The starting design was a nanobody directed at a DUF4296 domain-containing protein from Flavobacterium. All structures were predicted, and every verdict on binding came from scoring those models rather than from measurement.

Target: MKKFIAIGLLLLFVSCRQGNAVEKPGKLIEREKMADILYDLSLLQAIRSQSPNTLRDENVDPQQYIYKKYAIDSITLAQNHKYYASKLEEYAKIQEEVKARVQARIKENEPKKDIKK

Starting nanobody: QVQLVESGGGLVQTGDSLRLSCAASGRILLISYLGWFRQAPGKERELVAAIRLSGGKTYYADFAKGRFTISRDNAKNMLYLRMSSLKPEDTAVYYCAAIDSYPGDNWAEDVDYWGQGTQVTVSS

Here is the predicted structure of the unmutated complex.
């Protein structure tokens, strides 16, 4: 019984240490480029939510769109996303930037209201 | 899916200023950059200036810095290039361009949509 408790505590300790060390990807995407990728993904999700049928003429798959646009594969993107997400403070700043960019871009493309004219 | 229509070109004298306009229409929501390129006779198209639609970051070719200004009217979907202190070497066809791709070292290779172009001629 003591040996099982000690082993469990040791595994928890080791897991905590390894949980703080996410390896750099073999092909690191620069922070600005990663923010652009996340922006595009968020914009596509917002379009799908607001206009699921109106913007489906292209039949765009968001992930395949990103792989082509940025010349990256799924493994590279997944590894980089995991790496940046592990940097909690930096990732939160990237997500705030992305949210603001998406909201601004959508607002710019809203139909013009006649109320003030 | 994206249409670009340039205007404002013409014949001007050395030292003059000129403003080019580009009306963008269609599916511009996913476009990453709008820009101006030029092609002088016997030369390849080259970047003049570009603007990232998200956040408004601007990029200029070395010859354009200090003389040309790219700007955008978000409400009207208009792109502008104000050119000042024009020189005979600025004589070219100027193209509005939209870039969905992520541009590499040669921006012209990554342009997805071109306008028809507008001629600018600067006499000595």
């Amino acid at each position: 019984m003591k040996k099982f408790i000690a082993i469990g505590l040791l595994l928890l300790f080791v897991s905590c240490r390894q949980g703080n060390a996410v390896e750099k990807p073999g092909k690191l995407i620069e922070r600005e480029k990663m923010a652009d990728i996340l922006y595009d993904l968020s914009l596509l999700q917002a379009i799908r939510s607001q206009s699921p049928n109106t913007l489906r003429d292209e039949n765009v798959d968001p992930q395949q769109y990103i792989y082509k646009k940025y010349a990256i594969d799924s493994i590279t993107l997944a590894q980089n996303h995991k790496y940046y997400a592990s940097k909690l403070e930096e990732y939160a700043k990237i997500q705030e930037e992305v949210k603001a960019r998406v909201q601004a871009r959508i607002k710019e493309n809203e139909p013009k209201k006649d109320i003030k004219k | 899916q994206v249409q670009l229509v340039e205007s404002g070109g013409g014949l001007v004298q050395t030292g003059d200023s000129l403003r080019l306009s580009c009306a963008a229409s269609g599916r511009i929501l996913l476009i990453s950059y709008l820009g101006w390129f030029r092609q002088a006779p016997g030369k390849e198209r080259e970047l003049v200036a570009a603007i990232r639609l998200s956040g408004g970051k601007t990029y200029y070719a070395d010859f354009a810095k200090g003389r040309f200004t790219i700007s955008r009217d978000n409400a009207k979907n208009m792109l502008y290039l104000r050119m000042s202190s024009l020189k005979p070497e600025d004589t070219a066809v100027y193209y509005c361009a939209a870039i969905d791709s992520y541009p590499g070292d040669n921006w012209a290779e990554d342009v997805d949509y071109w306008g028809q172009g507008t001629q600018v001629t600067v006499s000595s």

Numbering runs sequentially along each chain, with no antibody scheme. The nanobody sat against a mostly helical surface. In CDR1, L29 and L30 covered a hydrophobic patch formed by the target's L43, L44 and I47. In CDR2, R52 paired with the target's E32 and D36, while L53 and S54 lay along target R105 and R101. CDR3 reached the target's Y65, K69 and Y70, and framework residues R72 and N74 met target E108.

## Variant 1

R27→F/Y102→K replaced a CDR1 arginine salt-bridged to target E58 and a CDR3 tyrosine resting on target K33 and Y70. The modelled interface deteriorated. The binder could not be placed reliably, leaving the responsible swap unclear.

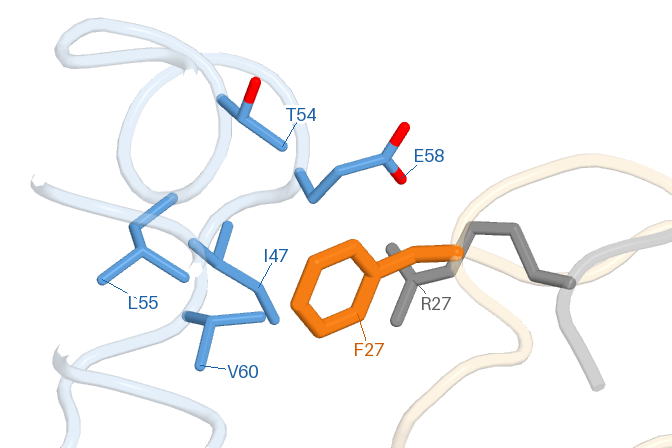
R27→F near target T54 and E58, with the old side chain gray, the new one orange and target residues blue. Here and below, any dashes link polar atoms that lie close in one sampled model; some don't hold up in repeat predictions, and the text doesn't count them.

## Variant 2

R27→F/S101→R/Y102→K repeated those swaps and also replaced a CDR3 serine that grazed target K69. It too was inferior to the start by the score. The pose remained uncertain, so adding arginine had not rescued the pair.

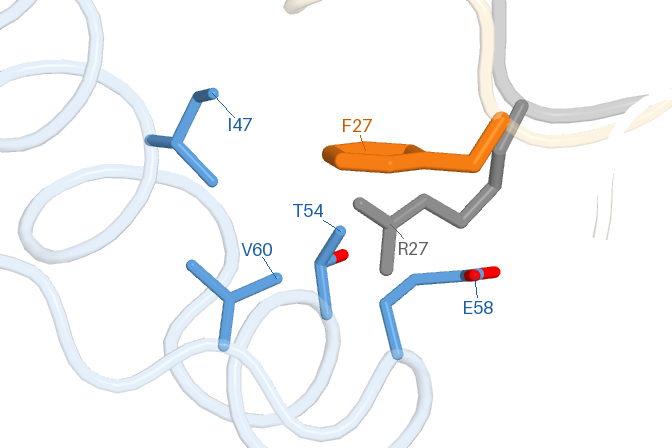
R27→F beside target I47, T54, E58 and V60.

## Variant 3

R27→F/S101→R/D112→A again gave up the bridge to target E58 and the serine near target K69, and removed a CDR3 aspartate with no steady partner. The modelled interface improved, making this the incumbent.

F27 lay against target T54 and E58, the new R101 brushed target K68 and K69, and A112 stayed clear. Binder L30 gained target V60 and Y65, although R52 lost its bridge to target E32. Broader nonpolar contact around CDR1 may have helped, but no swap was isolated.

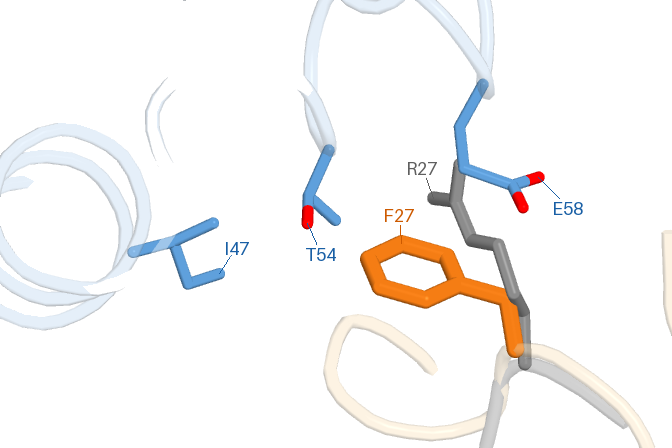
R27→F with target I47, T54 and E58.

## Variant 4

F27→R/D100→Y/Y102→F changed the ring on target T54 and E58, an aspartate skimming target Y65 and K69, and the tyrosine on target K33, D36 and Y70. By the score it was far inferior, with no dependable pose. Y102→F removed only a hydroxyl, so the more drastic swaps were plausible suspects.

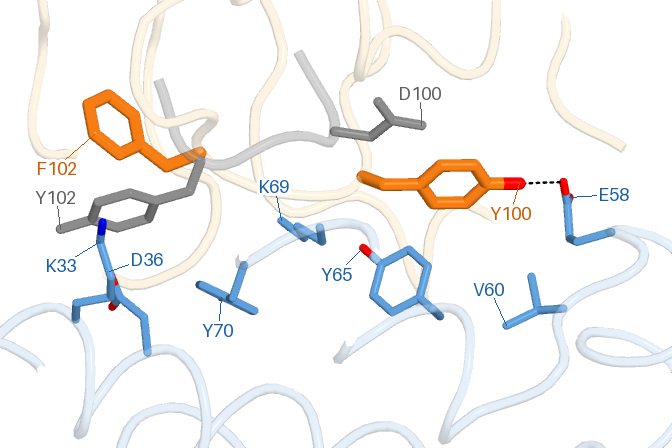
Y102→F/D100→Y among target K33, D36, Y65, K69 and Y70.

## Variant 5

L29→P/S32→H/R52→E altered a leucine touching target L43, I47, R105 and N109, a serine hydrogen-bonded to target K69, and the arginine paired with target D36. The modelled interface deteriorated sharply, and placement became uncertain. Proline may have distorted CDR1, and glutamate may have been repelled by target D36.

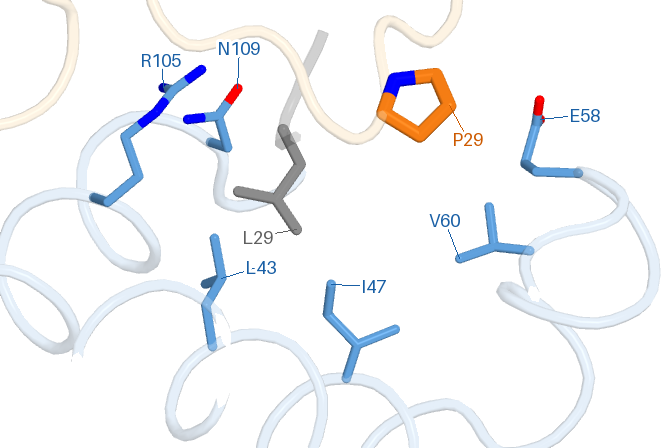
L29→P near target L43, I47, R105 and N109, with the variant laid onto the earlier pose.

## Variant 6

F27→K/L29→Y exchanged the CDR1 residues resting on target T54 and E58 and on target L43 and I47. The result scored far below the incumbent and had no trustworthy pose. Lysine lacks the ring's flat surface, and tyrosine may have been too bulky for the leucine's site.

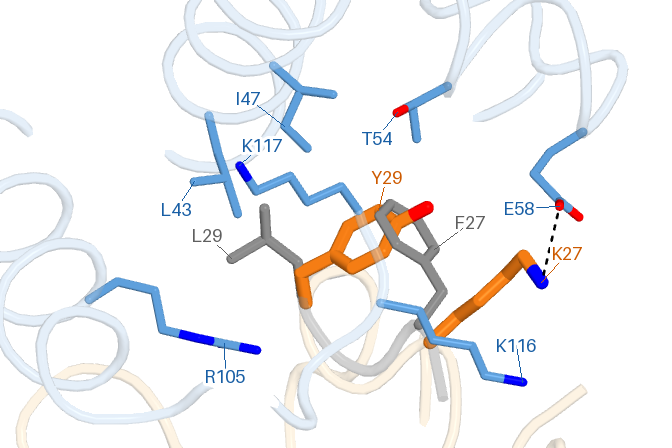
L29→Y/F27→K with target L43, I47, T54, E58 and R105.

## Variant 7

R52→G/Y102→I removed the side chain bridging to target D36 and the ring against target K33, D36 and Y70. A large deterioration of the modelled interface followed. No reliable pose emerged, perhaps because CDR2 and CDR3 both gave up their hold around target D36.

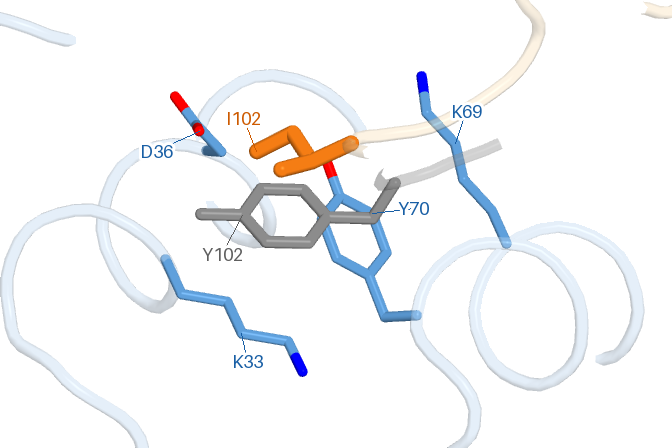
Y102→I near target K33, D36, K69 and Y70, with the variant laid onto the earlier pose.

## Variant 8

L29→Y/L30→I changed both leucines on the hydrophobic patch, where L30 touched target L43, L44, I47, V60 and Y65. The variant was inferior by the score, and its placement was doubtful. Both replacements kept nonpolar surface, suggesting that shape mattered too.

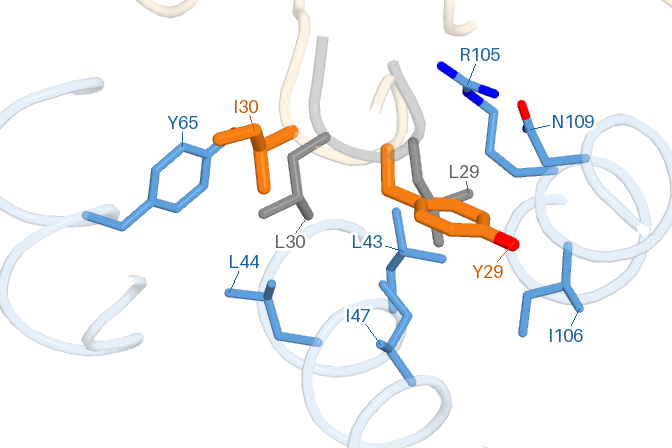
L30→I/L29→Y with target L43, L44, I47, Y65 and R105.

## Variant 9

R52→L/L53→T/R101→M replaced the binder's partner for target D36, a leucine lying along target R105, and the CDR3 arginine near target K68 and K69. The modelled interface deteriorated badly and no pose was dependable. Losing the salt bridge and shrinking the leucine could each have contributed.

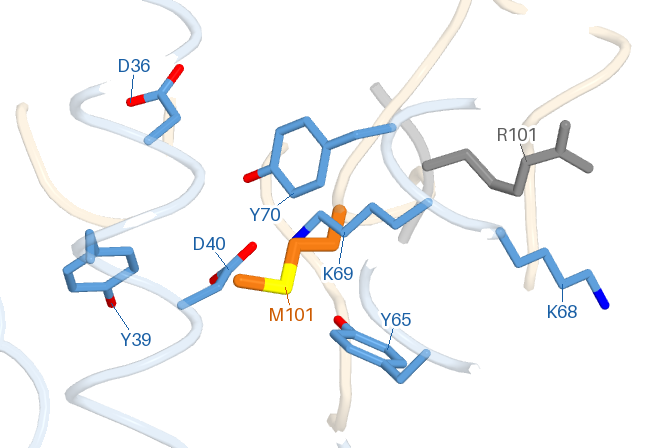
Binder R101→M near target K68, K69 and Y70, with the variant laid onto the earlier pose.

## Variant 10

L29→G/L30→R/I31→L changed the leucines covering target L43, L44 and I47, plus an isoleucine that skimmed target R105. This was far inferior by the score, with no convincing placement. Glycine offered no side chain and arginine brought charge to a greasy surface, probably undoing the CDR1 anchor.

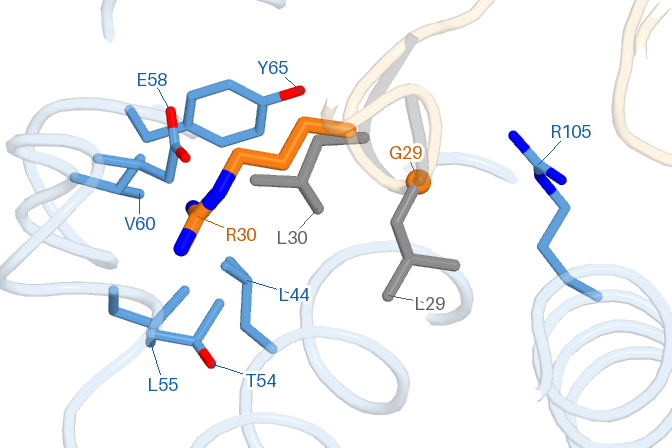
L30→R/L29→G near target L44, V60, Y65 and R105, with the variant laid onto the earlier pose.

## Variant 11

L29→I/Y102→E swapped the leucine on target L43 and I47 for its isomer, and the tyrosine on target K33, D36 and Y70 for an acid. The modelled interface deteriorated.

The pose shifted. I29 kept the leucine's partners and added a backbone hydrogen bond to target R105, but binder L30 lost target I47 and V60. E102 only grazed target D36, whose like charge probably made it a poor neighbour.

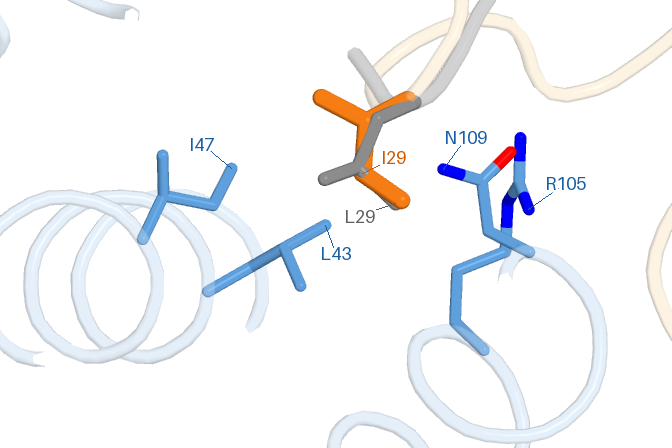
L29→I with target L43, I47, R105 and N109.

## Variant 12

D100→Q/Y102→D replaced the aspartate lightly touching target Y65 and K69, and the tyrosine whose backbone bonded to target K69. It ranked far below the incumbent and could not be placed with confidence. An acid near target D36 was again a plausible liability, though its effect was not separated.

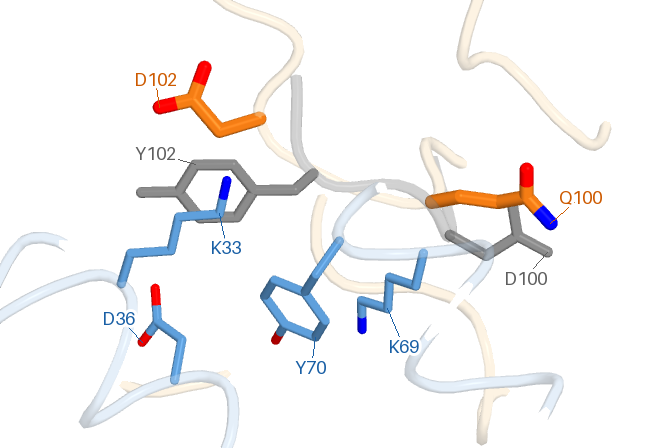
Y102→D/D100→Q near target K33, D36, K69 and Y70, with the variant laid onto the earlier pose.

## Variant 13

S54→G/Y102→K removed a CDR2 serine that touched target Y39 and hydrogen-bonded to target R101, along with the ring on target K33, D36 and Y70. The variant was superior by the score and became the incumbent.

In a shifted pose, the G54 backbone bonded to target E108 and K102 formed a salt bridge with target E32. Binder L30 and S32 gained backbone bonds to target K69 and R101 respectively, while L29 left target L43. Lysine at 102 had appeared in inferior variants that retained S54, so it may have needed a repositioning that glycine allowed.

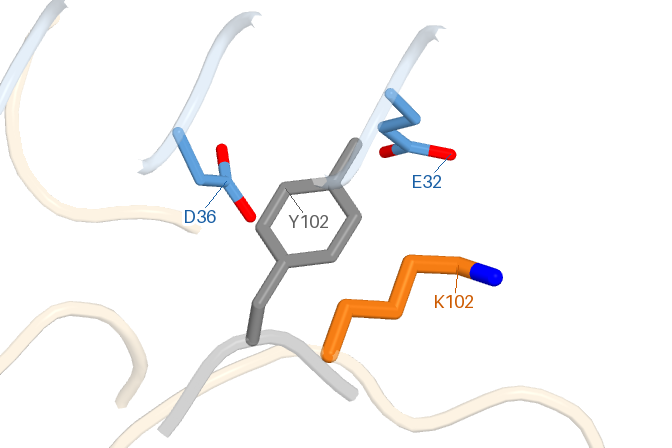
Y102→K with target E32 and D36, with the old binder laid onto the new pose.

## Variant 14

F27→S/L29→A shrank the CDR1 side chains lying on target T54 and E58 and on target I47 and N109. The modelled interface deteriorated. S27 found no steady partner, and A29 only brushed target L43, I47 and R105, so lost nonpolar contact was the likely cost.

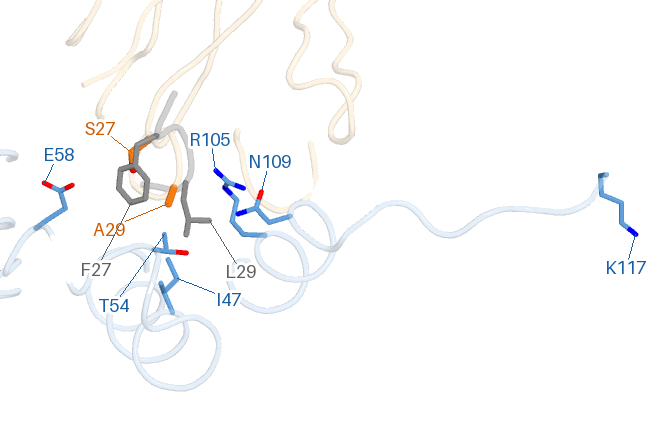
L29→A/F27→S with target I47, T54, E58, R105 and N109.

## Variant 15

G104→K/D110→G changed a CDR3 glycine that skimmed target E30 and an aspartate with no lasting target contact. The modelled interface improved, and both swaps passed into the incumbent.

K104 formed a salt bridge with target E30, while G110 made no steady contact. The new charge pair was the likelier cause, though removing the aspartate may also have helped near this acidic stretch.

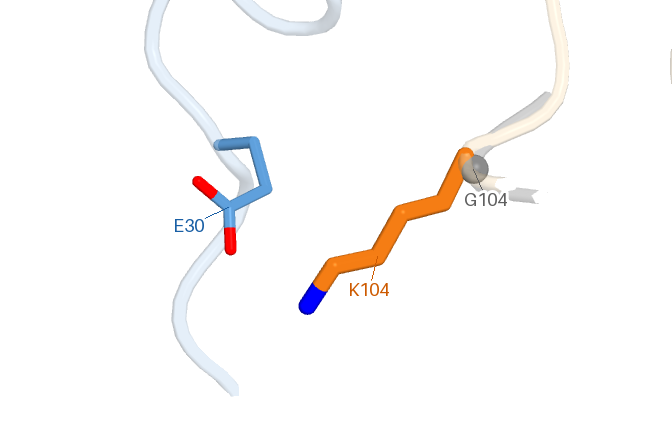
G104→K beside target E30.

## Variant 16

R52→Y/D100→Y put rings in place of the arginine lying against target R101 and the aspartate holding target K69. By the score it was far inferior, and the pose was unreliable. Relieving the like-charge pairing at 52 did not save it, possibly because the rings crowded the interface.

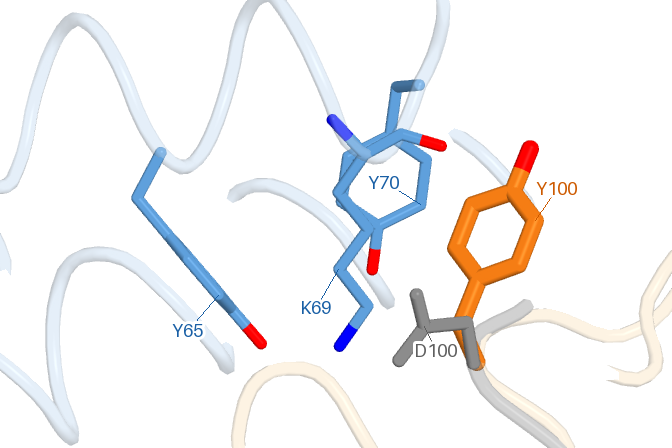
D100→Y near target Y65, K69 and Y70, with the variant laid onto the earlier pose.

## Variant 17

Y33→G/G55→F replaced a CDR1 tyrosine hydrogen-bonded to target D36 and a CDR2 glycine whose backbone bonded to target E108. The modelled interface deteriorated steeply.

G33 had no steady contact. F55 settled against target A100, R101 and A104, but binder S32 and L53 lost their backbone bonds to target R101. The added surface apparently could not repay the lost hydrogen bonds.

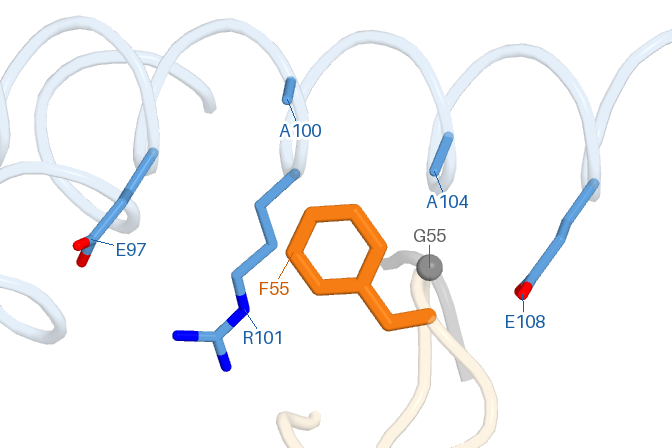
G55→F with target A100, R101, A104 and E108.

## Variant 18

F27→R/G54→S/R101→S restored starting residues in place of the ring on target T54 and E58, the glycine bonded to target E108, and the arginine engaging target K69 and Y70. The outcome was far inferior by the score.

R27 and S54 regained their original partners, and S101 touched target Y70 without bonding to the backbone of target K69. Binder L30 lost target V60 and Y65. The reverted positions evidently mattered as a group, though their shares were unresolved.

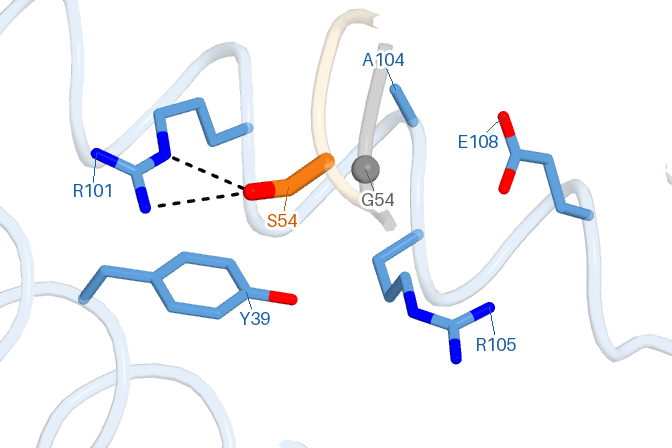
G54→S with target Y39, R101, A104, R105 and E108.

## What the predictions favored

Variant 15 was the best overall, far superior to the start by the score and with a confidently predicted interface. It carried R27→F/S54→G/S101→R/Y102→K/G104→K/D110→G/D112→A.

Final nanobody: QVQLVESGGGLVQTGDSLRLSCAASGFILLISYLGWFRQAPGKERELVAAIRLGGGKTYYADFAKGRFTISRDNAKNMLYLRMSSLKPEDTAVYYCAAIDRKPKDNWAEGVAYWGQGTQVTVSS

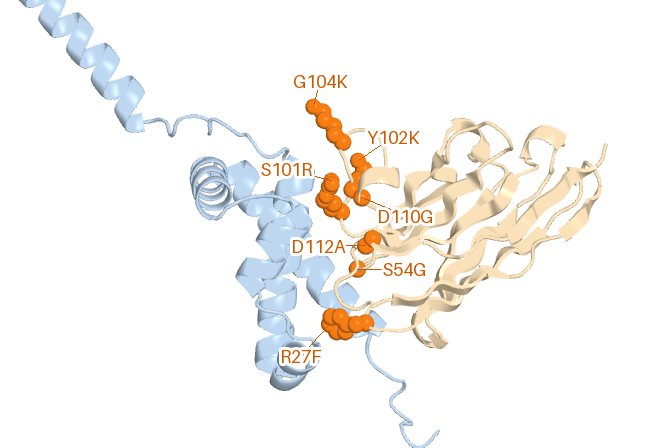
The final complex, with the target pale blue, the binder pale orange and side chains that differ from the start as orange spheres.

The predictions favored a nonpolar CDR1 anchor: phenylalanine at 27 against target T54 and E58, and leucines at 29 and 30 over target L43, L44, I47, V60 and Y65. Binder S32 and Y33 supplied hydrogen bonds to target K69 and D36. In CDR2, the models preferred glycines at 54 and 55, with backbones bonded to target E108, which also paired with framework R72. Binder R52 and L53 lay along target R101 and R105. In CDR3, D100 and R101 held target K69 and Y70, while lysines at 102 and 104 met target E32 and E30, the former succeeding only alongside G54.

Lower-scoring variants suggested avoiding tiny, bulky or charged replacements for the CDR1 leucines, acids at 102, rings at 55 or 100, and the loss of R52 or Y33. Every swap came in combination, so these position-level preferences remained inferences from the models.